A glutamate in a loop between two prolines lies at the centre of this site on the CxxH/CxxC protein from Shouchella clausii. More acidic residues surround it, and a short helix nearby offers a nonpolar patch. The binder is a 116-residue nanobody, numbered sequentially rather than by an antibody scheme. All structures and binding outcomes here are computational estimates, and none has been measured.

Target sequence: MARLNCKCGELLTNSLSPNNIELVVYTDEEWDDIINQAEKIDPLSIPEPRYEVWRCPKCERIYVFKEGEDGPYKTYILEK

Starting nanobody: QVQLQESGGGLVQAGGSLRLSCVASGRTFRLRPMVWFRQAPGKERKFVAAIKRTYTRYAESVKGRFTISRDNAKNTVHLQMNSLKPEDTAVYYCHSYESWKGIDYWGKGTQVTVSS

Backbone model:
Amino acid sequence: MARLNCKCGELLTNSLSPNNIELVVYTDEEWDDIINQAEKIDPLSIPEPRYEVWRCPKCERIYVFKEGEDGPYKTYILEK
Amino acid sequence: QVQLQESGGGLVQAGGSLRLSCVASGRTFRLRPMVWFRQAPGKERKFVAAIKRTYTRYAESVKGRFTISRDNAKNTVHLQMNSLKPEDTAVYYCHSYESWKGIDYWGKGTQVTVSS
Repeated sequence: MARLNCKCGELLTNSLSPNNIELVVYTDEEWDDIINQAEKIDPLSIPEPRYEVWRCPKCERIYVFKEGEDGPYKTYILEK
Repeated sequence: QVQLQESGGGLVQAGGSLRLSCVASGRTFRLRPMVWFRQAPGKERKFVAAIKRTYTRYAESVKGRFTISRDNAKNTVHLQMNSLKPEDTAVYYCHSYESWKGIDYWGKGTQVTVSS
């Protein structure tokens, strides 16, 4: 289980599956490649997202993680 | 780099049970399919079971007897093997595939031996 204390004070965890924290993110090109594999697509053939991305459901901050690092690689805040 | 380490193999009588574990390193463990394969002496490595998020798939020969599960908190995948048969005797390997680099990661394997 991974945990992250969001800067807004919300505790984020990915212990549940499915959960409302993790985003599955592909570029448009990646997605196009995926859906054009075949008429029926094997769930096991879908490549993992390049980056692990979490969204805080309270404040909508986006956290991007990188392999080999503890904690977020980048943090994005909703722009006004 | 992903590193995989299996454990839980051993000698068991037919009809018995074993639980295999595969501990994975790396943050993207949850995002990738984790797969068990097995290799009997003199035979090719064969698919046993896979898990990707909540999606599971089983080889027909183990369906109903084996259950694959994932503990994300411990970065661990389990294979619960019930109603074991001598035909299940093999070295069991944990496997993960990294799509973007095209790299297969394999554990060293754990021996399962089922006696009559």

The central glutamate is target E48, which the starting nanobody meets with L31 and R32 from CDR1 and with S99 and W100 from CDR3. Binder R27 and R30 form salt bridges with target E52 and E22. In CDR2, A50, K52, Y55 and R57 gather around target L44 on the helical patch, and R57 also pairs with target D42. Each design makes a few swaps in the baseline, the best nanobody so far, and is compared with it.

The first design combines G26L, R32K and E98Q, and predicted affinity decreases. In CDR1, R32 lies against target E48 and forms a salt bridge with it, whereas lysine only brushes it. Q98 in CDR3 gains a hydrogen bond to target E67, while L26 does as little as the glycine. The lost bridge is the likeliest cost: lysine keeps the charge but lacks arginine's broad, flat hydrogen-bonding group.

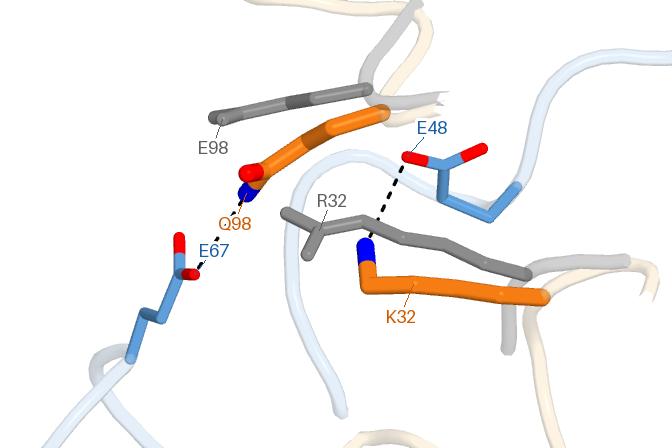
R32K and E98Q near target E48 and E67, with old side chains in gray, new ones in orange and target residues in blue. Dashes in these pictures mark polar contacts in a single prediction; the discussion ignores those that don't recur across predictions.

With R27K in CDR1 and R57Y in CDR2, the nanobody is expected to be a much weaker binder. R27 normally rests against target F65 and pairs with E52, while R57 pairs with D42. The new complex cannot be placed reliably, so its contacts are unknown. Disturbing salt bridges on both sides of the site is a plausible cause.

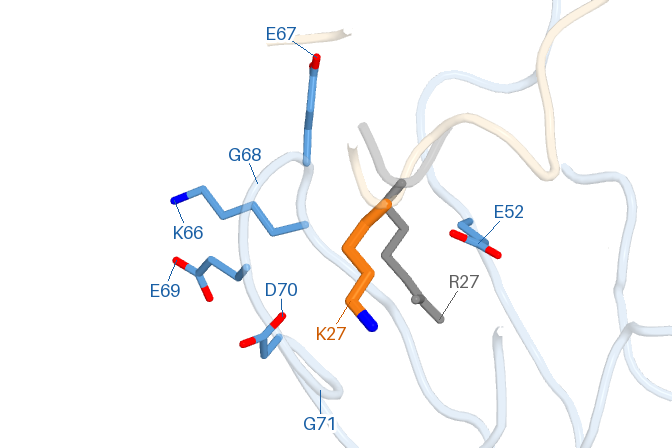
R27K with target E52 and the stretch from K66 to G71.

R30N, A50V and Y55E together score below the baseline. Binder N30 keeps only a hydrogen bond to target E22, giving up the salt bridge and contacts with N14 and S17. V50 loosens against target L44, and E55 loses target P43 while adding negative charge near an acidic surface. Binder F29 settles against target E48, P49 and Y51, apparently without making up the difference.

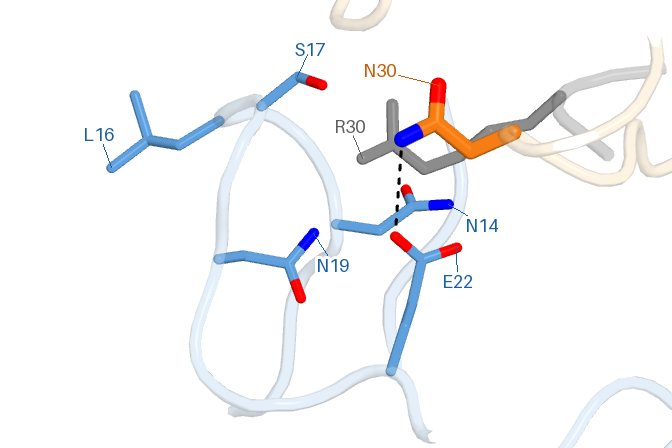
R30N with target N14, S17 and E22.

The next design carries Y55F, E98D and G102K, and predicted affinity increases. F55 in CDR2 covers target P43 and L44 just as tyrosine does. In CDR3, D98 sits close to the similarly charged target E48 and E67, and K102 makes no lasting contact, so the local changes do not explain the gain. New salt bridges elsewhere, from binder R32 to target E67 and binder R53 to target E22, may contribute. All three swaps enter the baseline.

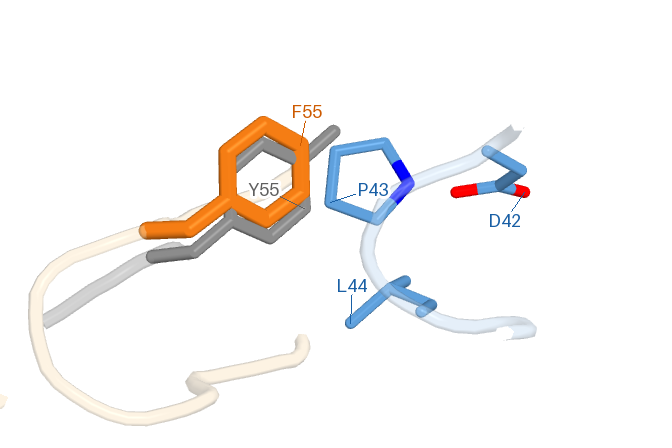
Y55F beside target D42, P43 and L44.

Adding G26N, K52L and F55Y gives a better predicted binder. N26 in CDR1 leans against target G68, and its neighbours R27 and T28 gain hydrogen bonds to the backbone of target D70 and G68. Binder L52 gives up lysine's hydrogen bonds to the backbone of target P43 and I46 and sits lightly on the nonpolar patch, while the restored Y55 keeps the same ring contacts. The closer fit of CDR1 may be what helps, although no swap is isolated. This design becomes the baseline.

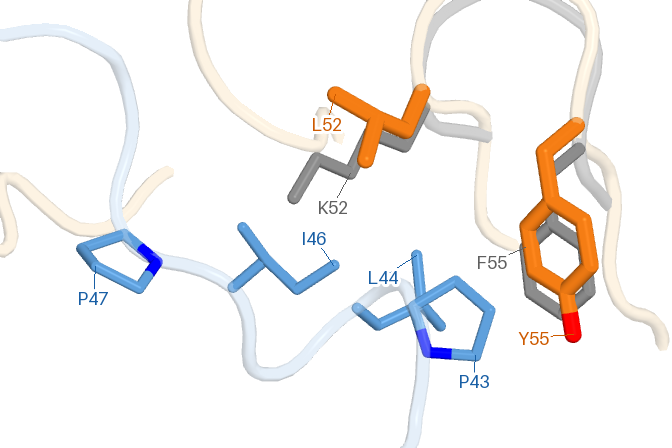
K52L and F55Y with target P43, L44, I46 and P47.

The combination of L31I, L52I and S99A is predicted to be very harmful. Binder L31 lies across target E48 and E52, but the branched isoleucine loses hold of the target. A99 has no hydroxyl, and serine's hydrogen bonds to target E48 disappear. Binder I52 contacts target L44 and E48, yet R27 loses its salt bridge, suggesting that the whole nanobody shifts.

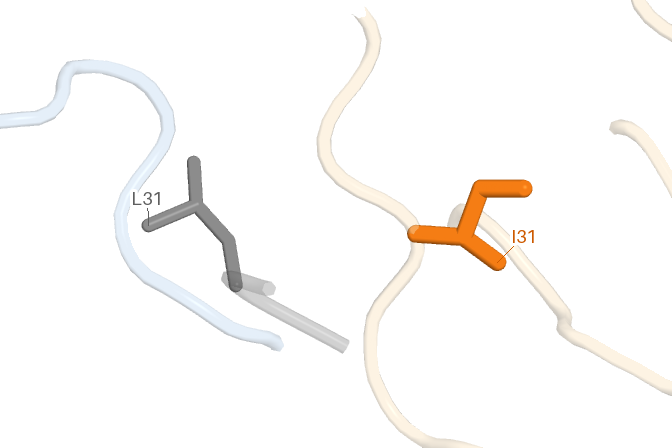
L31I with the old binder laid onto the new pose, where no target residue is close enough to be drawn.

A50V, L52R and S99D bring a large decrease in predicted affinity. Binder V50 still meets target L44, and R52 hydrogen bonds to the backbone of target I46 and P47. D99, however, replaces serine's hydrogen bonds to target E48 with a carboxylate that would tend to repel it. This is a likely source of the loss, and CDR1 also sheds contacts with target G68 and E52.

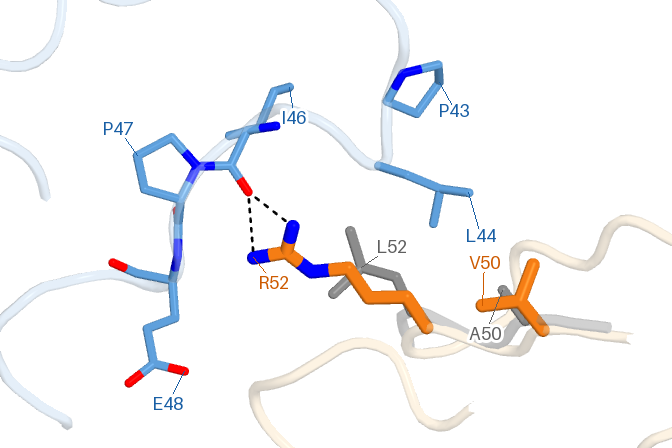
L52R and A50V with target P43, L44 and I46 to E48.

A design with R30N, L31Y and L52Y scores about level with the baseline, which stays unchanged. Binder N30 loses the salt bridge to target E22, but Y31 reaches both E22 and E52 of the target and hydrogen bonds to them. Y52 fills in against target P43, L44 and I46 and bonds to the backbone from I46 to E48. The tyrosines may be compensating for the missing arginine.

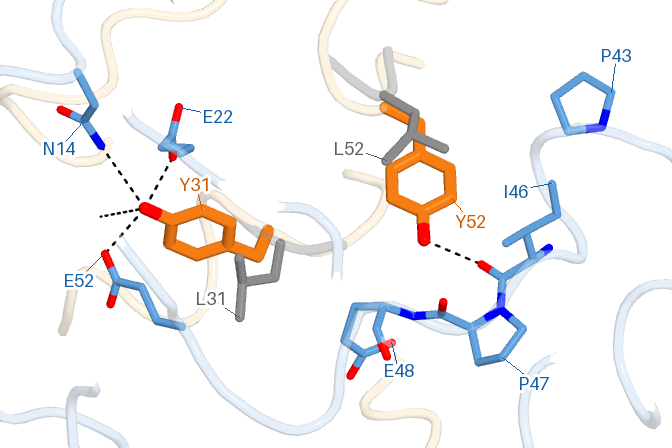
L31Y and L52Y with target E22, P43, I46, E48 and E52.

T28Y, A50S and R57M make a far poorer predicted binder. Y28 trades threonine's hydrogen bond to target G68 for bonds to the backbone of target P49 and R50. Binder S50 only grazes target L44. M57 stays against L44 but cannot form the salt bridge to target D42, which makes this the second large drop to involve replacing R57.

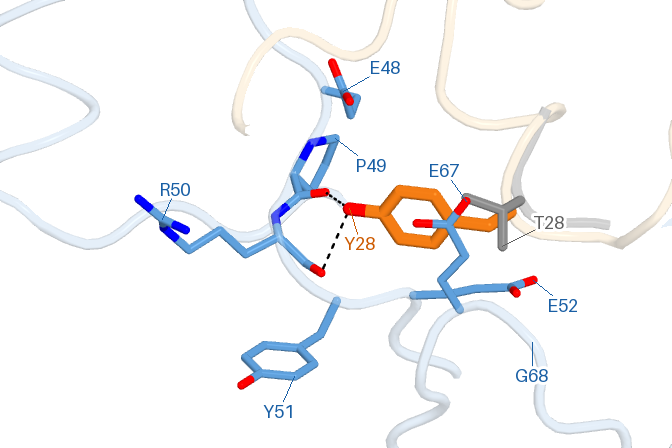
T28Y with target P49, R50, E67 and G68.

Next come Y97I and S99K in CDR3, and the design scores far below the baseline. Position 97 is at the fringe of target E48 with either side chain. K99 lies along target S45, I46 and P47 and makes none of serine's hydrogen bonds to E48. A positive charge might seem suited to this target, but the position appears to need a small hydrogen-bonding group.

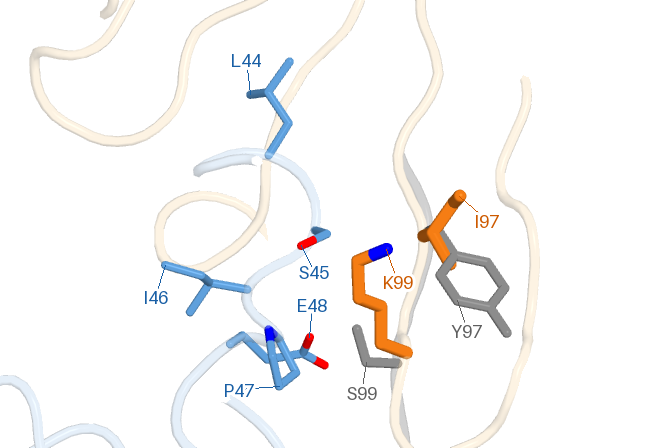
S99K and Y97I beside target L44 through E48.

The CDR2 pair L52I and Y55W is predicted to be harmless, with no gain to carry forward. Both new side chains rest against target P43 and L44, although binder R57 loses its contact with L44. The patch seems to accept several nonpolar shapes. Because isoleucine is tolerated here, the earlier drop with L52I more probably comes from L31I or S99A.

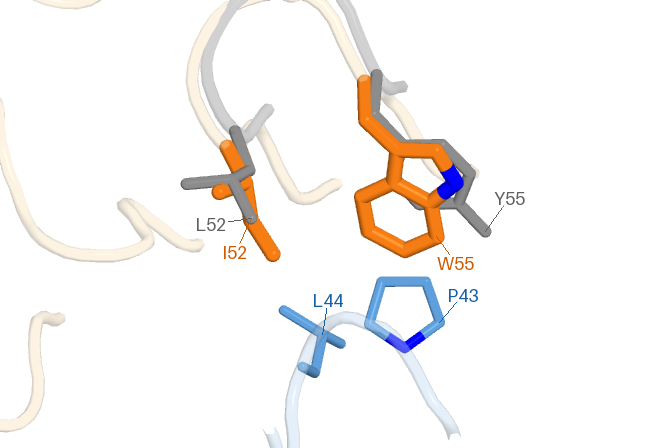
Y55W and L52I against target P43 and L44.

With T28R, R53Y and W100F, predicted affinity is essentially unchanged, and the baseline stands. Binder R28 forms a salt bridge with target E48 and bonds to the backbone of target P49 and R50. Y53 exchanges a bridge to target E22 for contact with V24. The smaller F100 stays against target E48 and R50, but loses target E30, P47 and tryptophan's hydrogen bond to the E48 backbone. Gains and losses may cancel.

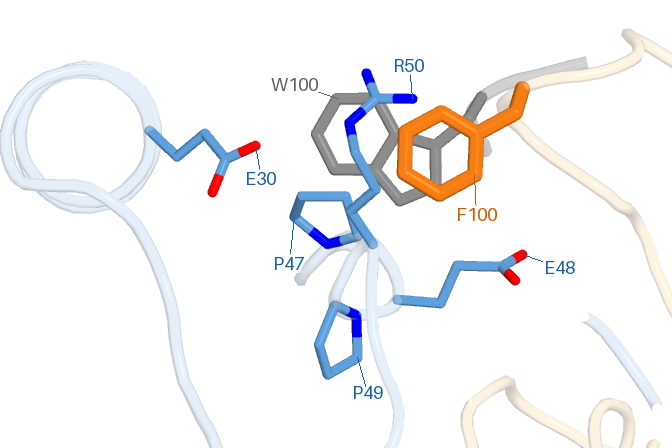
W100F with target E30 and P47 through R50.

Swapping in T54N and K101H also leaves the prediction about where it is, so neither is kept. N54 in CDR2 touches target S17 more lightly than threonine, and H101 in CDR3 loses lysine's salt bridge to target E67. Neither interaction appears essential.

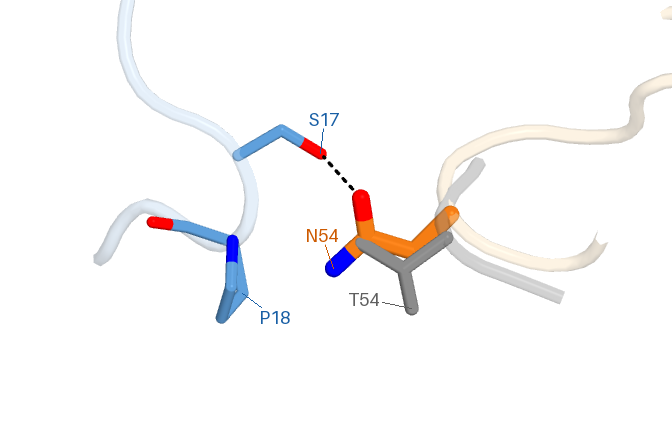
T54N near target S17 and P18.

L52Q with D98E is expected to be a weaker binder. Q52 puts a polar amide at the edge of the nonpolar patch, and the longer E98 remains near the negative charges of target E48 and E67. Direct contacts change little, but binder R27 and T28 lose their bonds to the backbone of target D70 and G68, and R53 loses its bridge to target E22. These more distant losses may account for the result.

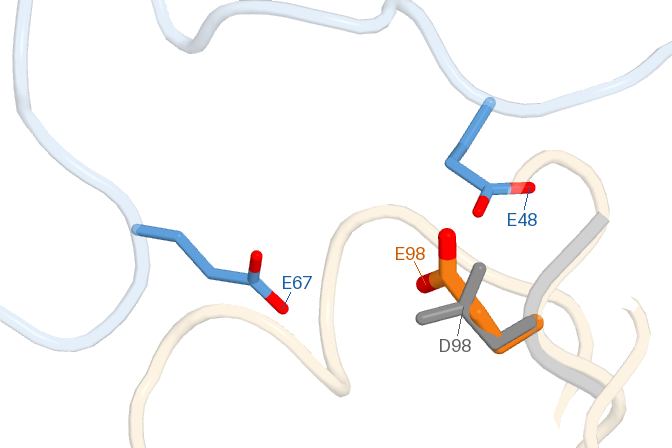
D98E near target E48 and E67.

Predicted affinity decreases when L31S, L52E and Y97F are made together. Serine at binder position 31 is probably too small to span target E48 and E52 as leucine does. The glutamate at binder position 52 brings an acid to the nonpolar patch and makes only faint contact with target L44. F97 remains peripheral, and CDR1 again loosens from target G68 and D70.

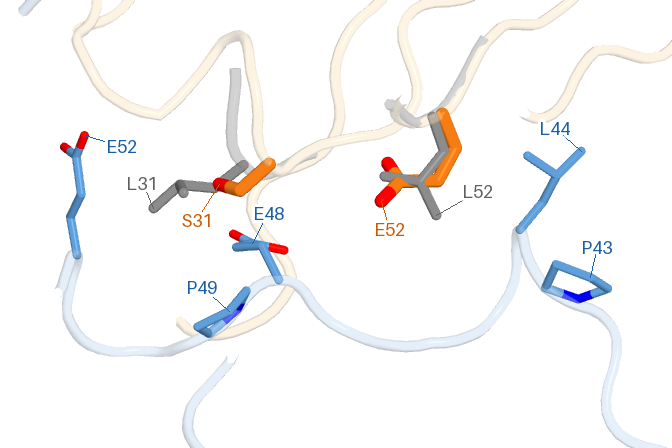
L31S and L52E with target P43, L44, E48, P49 and E52.

P33A in CDR1 and T54S in CDR2 are predicted to be helpful as a pair. Both side chains shrink and touch less, with A33 easing away from target L44 and S54 from target S17. Meanwhile, binder R53 comes to rest against target V24, and framework N72 against target N14. The smaller residues may let the nanobody settle differently, though their own contacts do not explain the gain. Both swaps join the baseline.

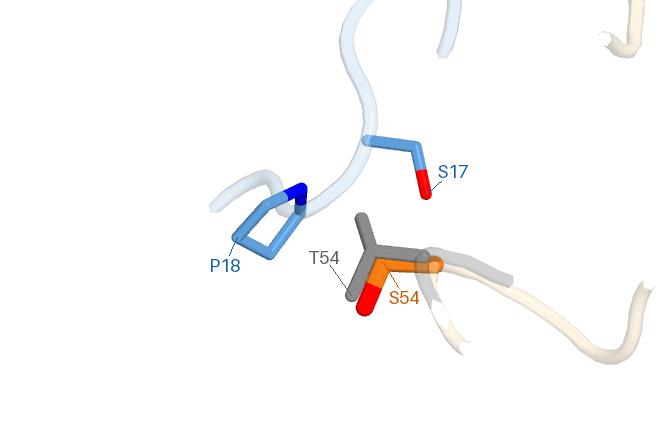
T54S beside target S17 and P18.

The CDR1 swaps N26G and T28P yield a poorer predicted binder. Glycine gives up the contact with target G68. Proline still lies against target E67 but cannot donate threonine's hydrogen bond to the G68 backbone, and binder R27 loses a bond to the backbone of target M1. The result is consistent with this end of CDR1 helping to hold the target loop.

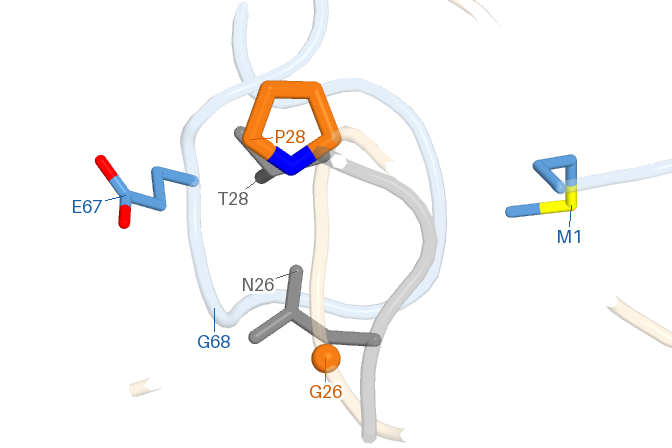
T28P and N26G with target M1, E67 and G68.

The best design overall is the baseline that includes P33A and T54S, and it also carries G26N, K52L, E98D and G102K. It is expected to be a much stronger binder than the starting nanobody, with moderate confidence in the modelled interface.

Final nanobody: QVQLQESGGGLVQAGGSLRLSCVASNRTFRLRAMVWFRQAPGKERKFVAAILRSYTRYAESVKGRFTISRDNAKNTVHLQMNSLKPEDTAVYYCHSYDSWKKIDYWGKGTQVTVSS

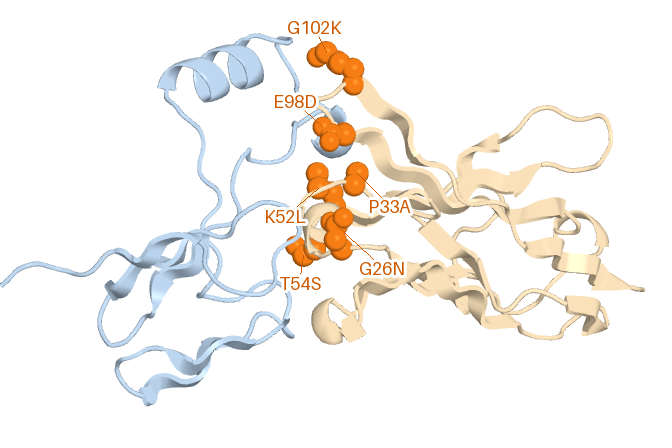
The final complex, with the target in pale blue, the binder in pale orange and side chains that differ from the start as orange spheres.

The predictions favor a binder that surrounds target E48 with an arginine at 32, a serine at 99, an aromatic ring at 100, and leucine or possibly tyrosine at 31. Every design that replaces S99 is predicted to bind far more weakly. Arginines at binder positions 27 and 57 are also favored, pairing with target E52 and D42, and N26 and T28 suit the target loop around G68.

On the P43 and L44 patch, the predictions favor alanine at binder position 50, a nonpolar or aromatic side chain at 52 and a ring at 55, with small residues at 33 and 54 nearby. They argue against acids at binder positions 52, 55 and 99, against isoleucine or serine at 31, and against assuming that lysine can stand in for arginine. Because the swaps are always made in groups, these preferences are inferred from patterns across designs.